Scientist: The target is a DUF306 domain-containing protein from Cellulomonas, possibly just one domain of it: MVDLGGTWRFETLGGADLPPQVRQAPWLTFDGDGQVYGLAGVNRVRGTWQLAGEDLTFGPVVSTLMAGPDEAMACERQVLDLLSQPLRARSDGERLDLAGGGEARATLVRDDRAADEPT

The starting binder is an antibody Fv, numbered sequentially along each chain: VH: QVQLVQSGAEVKKPGSSVKVSCKASGGFFDRAALGWVRQAPGQGLEWVGSVFPFFDSPNYARKFQGRVTITADKSSNIAYMELTSLRFEDTAVYYCARQNFYLYDPREKVTDDDEYVWGQGTTVTVSS VL: QSALTQPPSASGSPGQSVTISCTGTYNSSKSIDAISWYQQHAGKVPKLMIFEVNMRQSGVPDRFSGSKSGNTASLTVSGLQAEDEADYYCSSLDLSKMDLVFGGGTKLTVL

Predicted structure:
Amino acid sequence: MVDLGGTWRFETLGGADLPPQVRQAPWLTFDGDGQVYGLAGVNRVRGTWQLAGEDLTFGPVVSTLMAGPDEAMACERQVLDLLSQPLRARSDGERLDLAGGGEARATLVRDDRAADEPT
Amino acid sequence: QVQLVQSGAEVKKPGSSVKVSCKASGGFFDRAALGWVRQAPGQGLEWVGSVFPFFDSPNYARKFQGRVTITADKSSNIAYMELTSLRFEDTAVYYCARQNFYLYDPREKVTDDDEYVWGQGTTVTVSS
Amino acid sequence: QSALTQPPSASGSPGQSVTISCTGTYNSSKSIDAISWYQQHAGKVPKLMIFEVNMRQSGVPDRFSGSKSGNTASLTVSGLQAEDEADYYCSSLDLSKMDLVFGGGTKLTVL
């Protein structure tokens, strides 16, 4: 059984590393009340999640609609695409692999220090 | 563009209630969060609460919990804030404001060049 | 949730830079708050200037900038102009509860 609880920082999207111009990596927090929220790129996102075995599904997602740098907006579109479809989730507790239809996929790392400010 | 038009000024006695309305025109009412913020004379901004009409999900500042009810009528595009057990310190201008927080739909082109849109404000005066 | 503390006033002469601080209780390991800055001219409704600490809203001049260090966010207005005289509020949003908090406001005077 996959344990998604906690905060995860995106490492790859669509099989590629994040562009170096993206100063704050996207991240998601899965909480125990079935809420998922985080930073998709420029914008903050919130929704619900359910997990059955490895099958991860999302309810309706809300997002802010601010404009930002092109590289961050591109990452955001990929994150939102992942949240718009069923995913297979696999984790060893420290790394999380998400796979959807087509080229929709991501790798994430557990990040107990997911902060909003740059370092 | 989105406009928020609020109901008129109210003069109320302590212990009574007030219900302020906020009618949205333009844009999708049920797919955006709507907040209520007040400003007492000469004072700063204070969040009262909000509602996301799609989820029928109100949320209230702790200070107002138990005295405030925020609702939204999706059929008329009108939101309401009701404050009960009024006190002199509730005298303020009450604003509704569209928060830039929207239901995401990947199949629908959503462009929102509008900034955070605010209603014109409703003055509520509590006096004996 | 968090209280946001701002100085009650700030001032500068035309052409100078002024920085307004916003200090709160931020947890660097768990912070999910987005810091925004609003401008309010007398008798007007507030206007969003900065979001996500340092992102300018469309139409906001680049002489307005934001930053954050530790538990303090800052709004800097460079090249100060008469029309910058207004009240400035910081705010934060807690996505887990959708709670919004405003700072007490700073009255900026252009001398």

Where do they meet?

Colleague: Mainly along the target's stretch from P60 to M66. The heavy-chain CDR-H3 loop makes backbone hydrogen bonds with V61 and S63, while heavy-chain side chains cover V62 and L65. The light chain meets the target's Y37, R44, R46 and M66. All the structures and binding changes are computational predictions, not measurements.

Scientist: What happens with light-chain S28R, S29F and I32W?

Colleague: In CDR-L1, the serines only graze the target's A115 and A114, and I32 has no stable contact. The score is essentially unchanged, so the starting design stays. W32 lies against target W27 and makes a backbone hydrogen bond to R44, while R28 and F29 find no lasting partner. Extra contacts need not bring a gain.

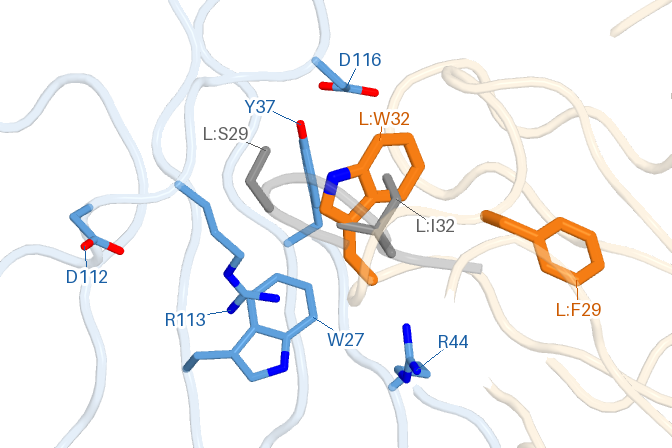
Light-chain I32W and S29F near target W27, Y37 and R44, with old side chains gray, new ones orange and target residues blue. Throughout, dashed lines are the polar contacts of just the one model drawn; a bond that most other predictions lack is treated as absent in the text.

Scientist: And heavy-chain F52I with light-chain M98L?

Colleague: F52, in CDR-H2, rests on target V62, and M98, in CDR-L3, on R46. The calculation favors this variant, making it the best design so far. I52 still covers V62, and L98 just brushes it. The binder shifts, with heavy-chain N100 now pairing backbone to backbone with L65, and Y102 contacting S63 and T64. A smaller hydrophobe may let CDR-H3 settle better, but neither change can be credited alone.

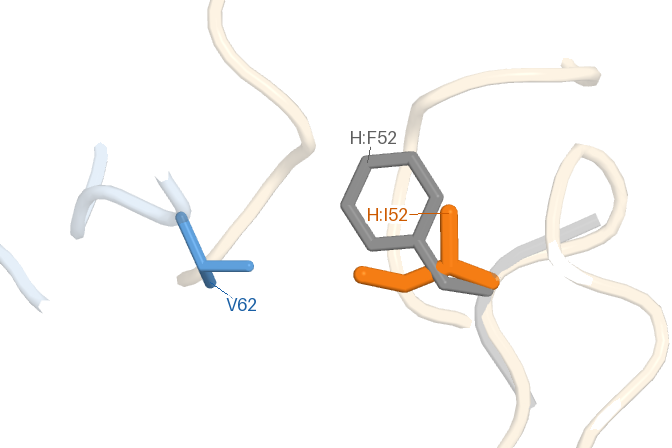
Heavy-chain F52I beside target V62, with the old binder laid onto the new pose.

Scientist: From there, how do light-chain S31L and L95D fare?

Colleague: S31 has no regular partner, while L95, in CDR-L3, lies across target R44, V45 and R46. Predicted affinity is much lower, and both are dropped. L31 holds nothing, and D95 contacts Y37 and forms a salt bridge with R44. The binder moves, and heavy-chain N100 loses its backbone pairing with L65. Possibly a charge pair cannot replace the leucine's nonpolar cover.

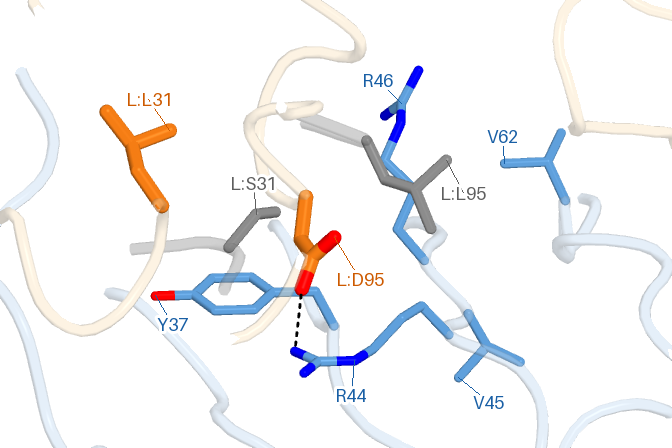
Light-chain L95D and S31L with target Y37, R44, V45 and R46.

Scientist: What about heavy-chain V110A with light-chain S31Y and L98Y?

Colleague: V110, in CDR-H3, sits on target L65, S31 is free, and L98 grazes V62. This variant is far inferior by the score and is discarded. Y31 contacts R46 and makes a backbone hydrogen bond to R44, and Y98 hydrogen-bonds to R46 and meets V62. A110, however, scarcely reaches L65. Uncovering that leucine may outweigh the added bonds, though the tyrosines could also be costly.

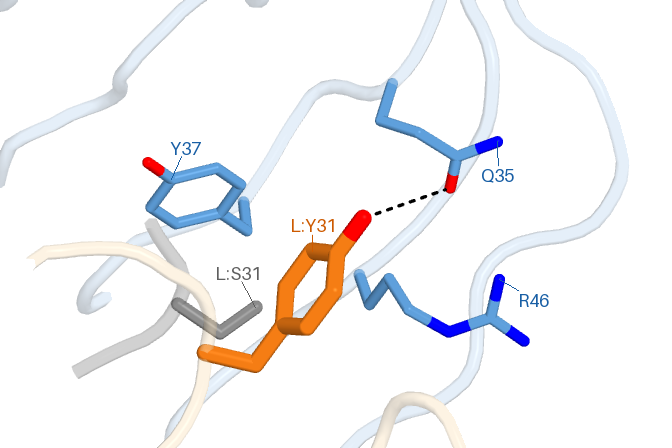
Light-chain S31Y near target Q35, Y37 and R46.

Scientist: Suppose we make light-chain Y26R and E52K?

Colleague: Y26 makes no consistent contact, and E52, in CDR-L2, forms a salt bridge with target R44. The calculation strongly disfavors the pair, so neither is kept. No reliable binding geometry emerges, but a lysine facing that arginine would plausibly turn attraction into repulsion.

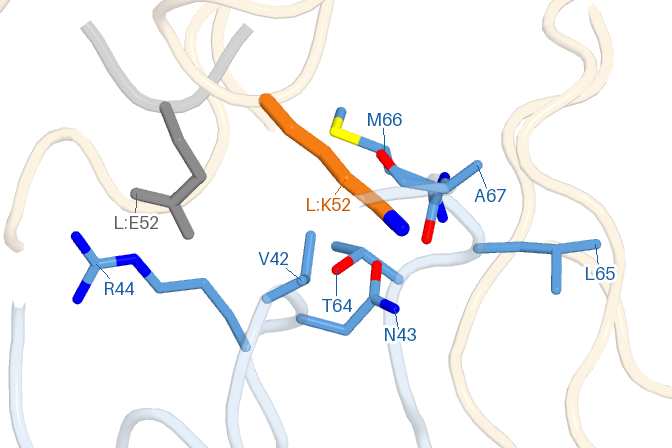
Light-chain E52K near target R44, T64 and M66, with the variant laid onto the earlier design's pose.

Scientist: How about heavy-chain L103V?

Colleague: In the best design so far, this CDR-H3 leucine leans on target P60. Predicted affinity is higher, and the valine is carried forward. It only skims P60, V61 and V62, while heavy-chain F54 comes onto P60 and Y104 loses its packing against V61. The shorter side chain may make room for F54, and valine generally suits an extended backbone.

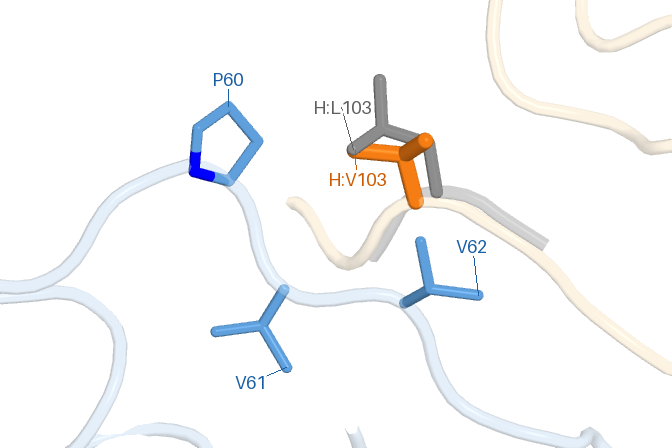
Heavy-chain L103V beside target P60, V61 and V62.

Scientist: What do light-chain Q57N and L95Y do?

Colleague: Q57 has no stable contact, and L95 still spans target R44 to R46. The calculation shows no real preference, so we keep neither. N57 stays free, and Y95 lies on R46 and V62. The binder shifts, gaining contacts with L65, T64 and R44 but losing heavy-chain F54 on P60, F55 on V62 and the N100 backbone pairing. These exchanges may roughly cancel.

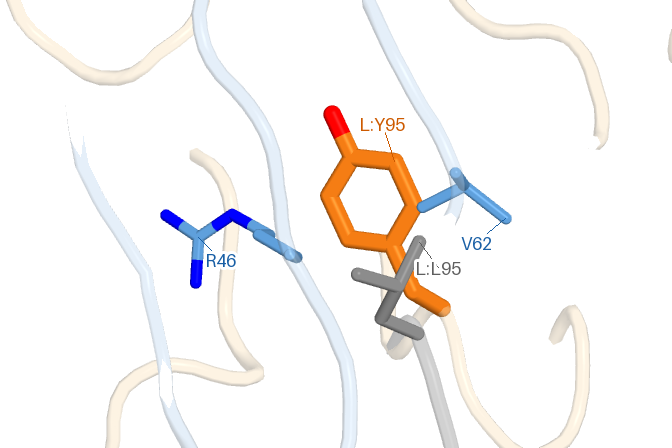
Light-chain L95Y with target R46 and V62, with the old binder laid onto the new pose.

Scientist: And heavy-chain F55Y with Y104E?

Colleague: F55, in CDR-H2, covers target P60 and V62. Y104 pairs its backbone with V61 and rests against the helical residues L80 and S84. Predicted affinity falls sharply, and both are set aside. The modelled complex is too uncertain to read contacts from. Glutamate probably makes a poor substitute for a ring against leucine, although the added hydroxyl at 55 could contribute.

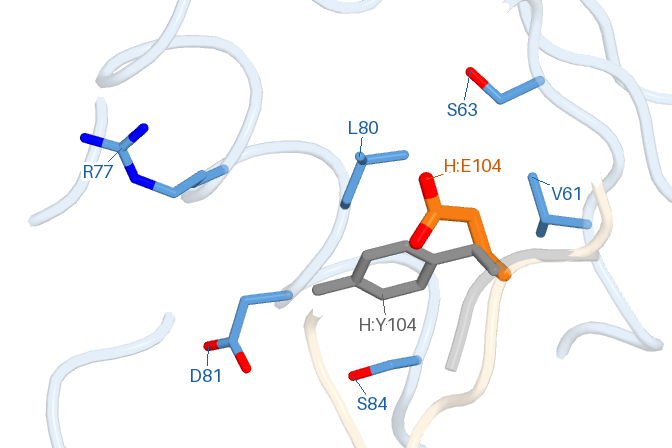
Heavy-chain Y104E near target V61, L80, D81 and S84.

Scientist: What comes of light-chain F51I and E52R?

Colleague: F51, a framework residue, contacts target M66, and E52 has its salt bridge to R44. By the score this variant is much inferior, and it is not retained. The binder has no dependable placement. Both variants with a positive residue at 52 fare badly, which suggests repulsion from R44, though each includes another change.

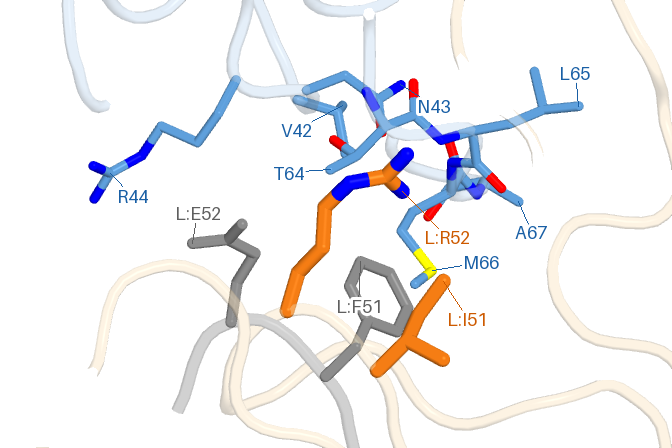
Light-chain E52R and F51I near target R44, T64 and M66, with the variant laid onto the earlier design's pose.

Scientist: What about heavy-chain E115D?

Colleague: E115, in CDR-H3, lightly touches target L65, M66 and A67. Predicted affinity is about level, so the glutamate stays. The shorter aspartate loses those faint contacts, suggesting they contribute little.

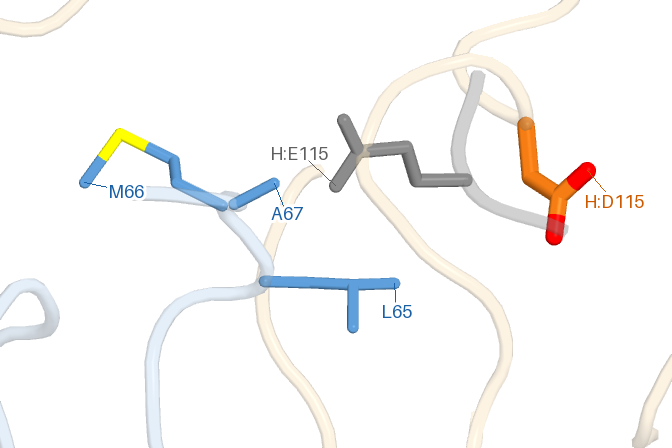
Heavy-chain E115D near target L65, M66 and A67.

Scientist: And light-chain K30Y?

Colleague: K30, in CDR-L1, lies against target Y37. The score hardly moves, and the change is not adopted. Y30 makes no lasting contact, so the lysine's touch on Y37 seems dispensable.

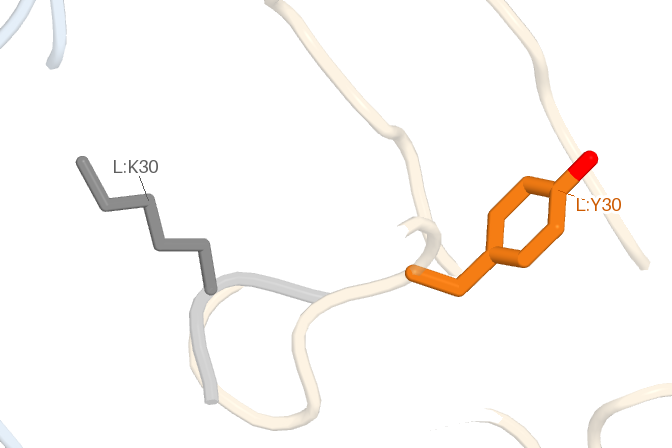
Light-chain K30Y, with the old binder laid onto the new pose and no target residue close enough to draw.

Scientist: How does heavy-chain Y104N do with light-chain Q57E?

Colleague: Y104 has its backbone bond to target V61 and its ring by L80 and S84, while Q57 is free. This variant is heavily disfavored by the calculation and is dropped. Its pose is uncertain. Since uncharged asparagine fares badly here, as glutamate does, losing the ring is the likelier problem, though neither replacement is tested alone.

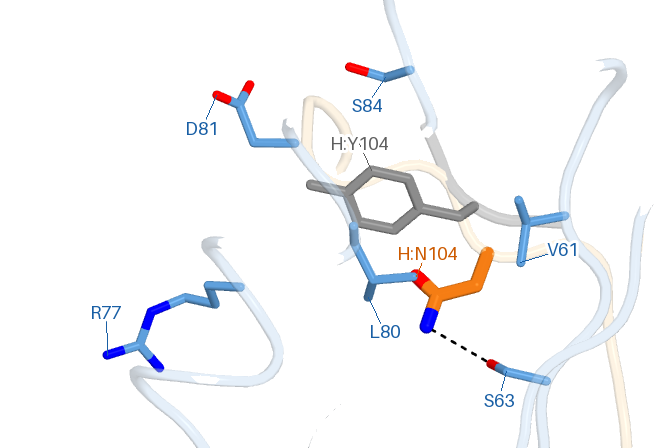
Heavy-chain Y104N near target V61, L80 and S84.

Scientist: What happens with light-chain K30R, S31K and S96P?

Colleague: K30 contacts target Y37, S31 has no partner, and S96, in CDR-L3, only grazes R46. This variant is superior by the score and becomes the best design so far. R30 and K31 make no stable contacts, while P96 sits against Y37 and makes a backbone hydrogen bond to R46. Proline packs well on aromatic rings and may stiffen the loop, but its share of the gain is not isolated.

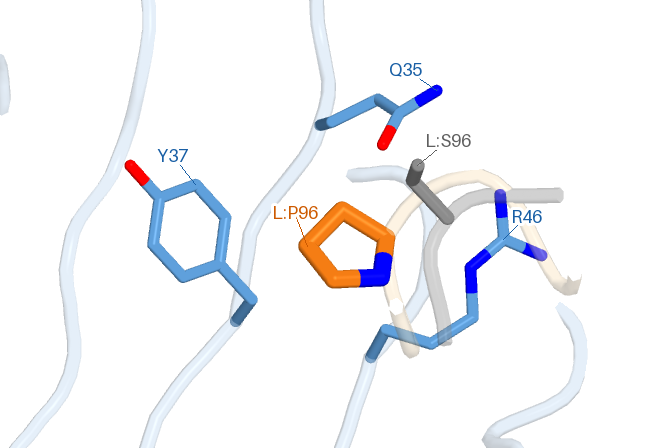
Light-chain S96P with target Q35, Y37 and R46.

Scientist: Building on that, what about heavy-chain N100R and light-chain A34L?

Colleague: N100 contacts target L65 and hydrogen-bonds to its backbone, while A34, in CDR-L1, hardly reaches R44. The calculation favors the pair, and both are kept. R100 bonds to the L65 backbone through both its own backbone and its side chain, and L34 lies along R44. Light-chain E52 gains a hydrogen bond to T64, while heavy-chain Y102 loses contact there. Better backbone bonding and fuller cover of R44 could each help.

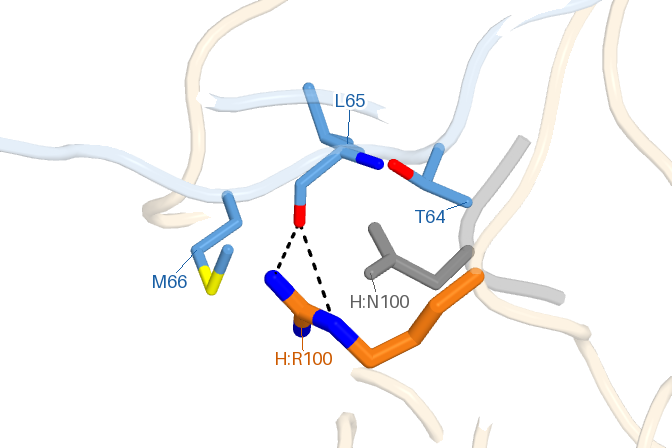
Heavy-chain N100R beside target T64, L65 and M66.

Scientist: Which design is best overall?

Colleague: That one, with a confidently modelled interface and much higher predicted affinity than the start. It carries heavy-chain F52I, N100R and L103V, and light-chain K30R, S31K, A34L, S96P and M98L.

Its sequence is: VH: QVQLVQSGAEVKKPGSSVKVSCKASGGFFDRAALGWVRQAPGQGLEWVGSVIPFFDSPNYARKFQGRVTITADKSSNIAYMELTSLRFEDTAVYYCARQRFYVYDPREKVTDDDEYVWGQGTTVTVSS VL: QSALTQPPSASGSPGQSVTISCTGTYNSSRKIDLISWYQQHAGKVPKLMIFEVNMRQSGVPDRFSGSKSGNTASLTVSGLQAEDEADYYCSSLDLPKLDLVFGGGTKLTVL

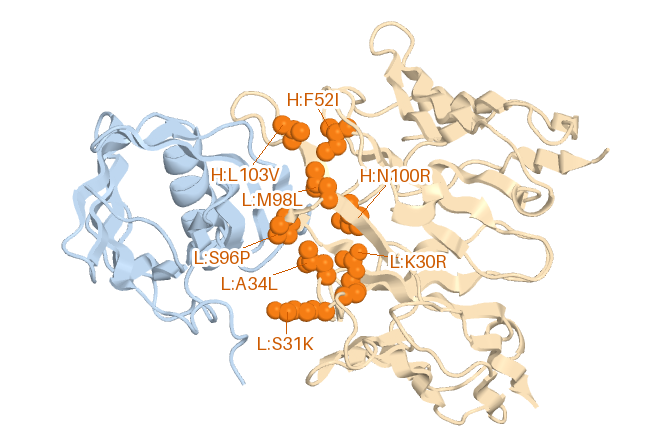
The whole final complex, with the target pale blue, the binder pale orange and side chains that differ from the start as orange spheres.

Scientist: So what does this target want from a binder?

Colleague: The predictions favor a CDR-H3 that pairs its backbone with target V61, S63 and L65, through heavy-chain Y104, Y102 and R100. Around it they favor nonpolar cover: heavy-chain I52, F54, F55 and F101 over P60 and V62, V110 on L65, an aromatic ring at 104 against L80, and a compact valine at 103.

On the light chain, they favor F51 against target M66, leucines at 34, 95 and 98 along R44 to R46, and proline at 96 against Y37. Acidic residues suit the area around R44, with D33 forming the final salt bridge and E52 bonding to T64.

The things to avoid, all inferred from combined changes, are positive charge at light-chain 52, aspartate at light-chain 95, smaller polar residues at heavy-chain 104 and shortening heavy-chain V110.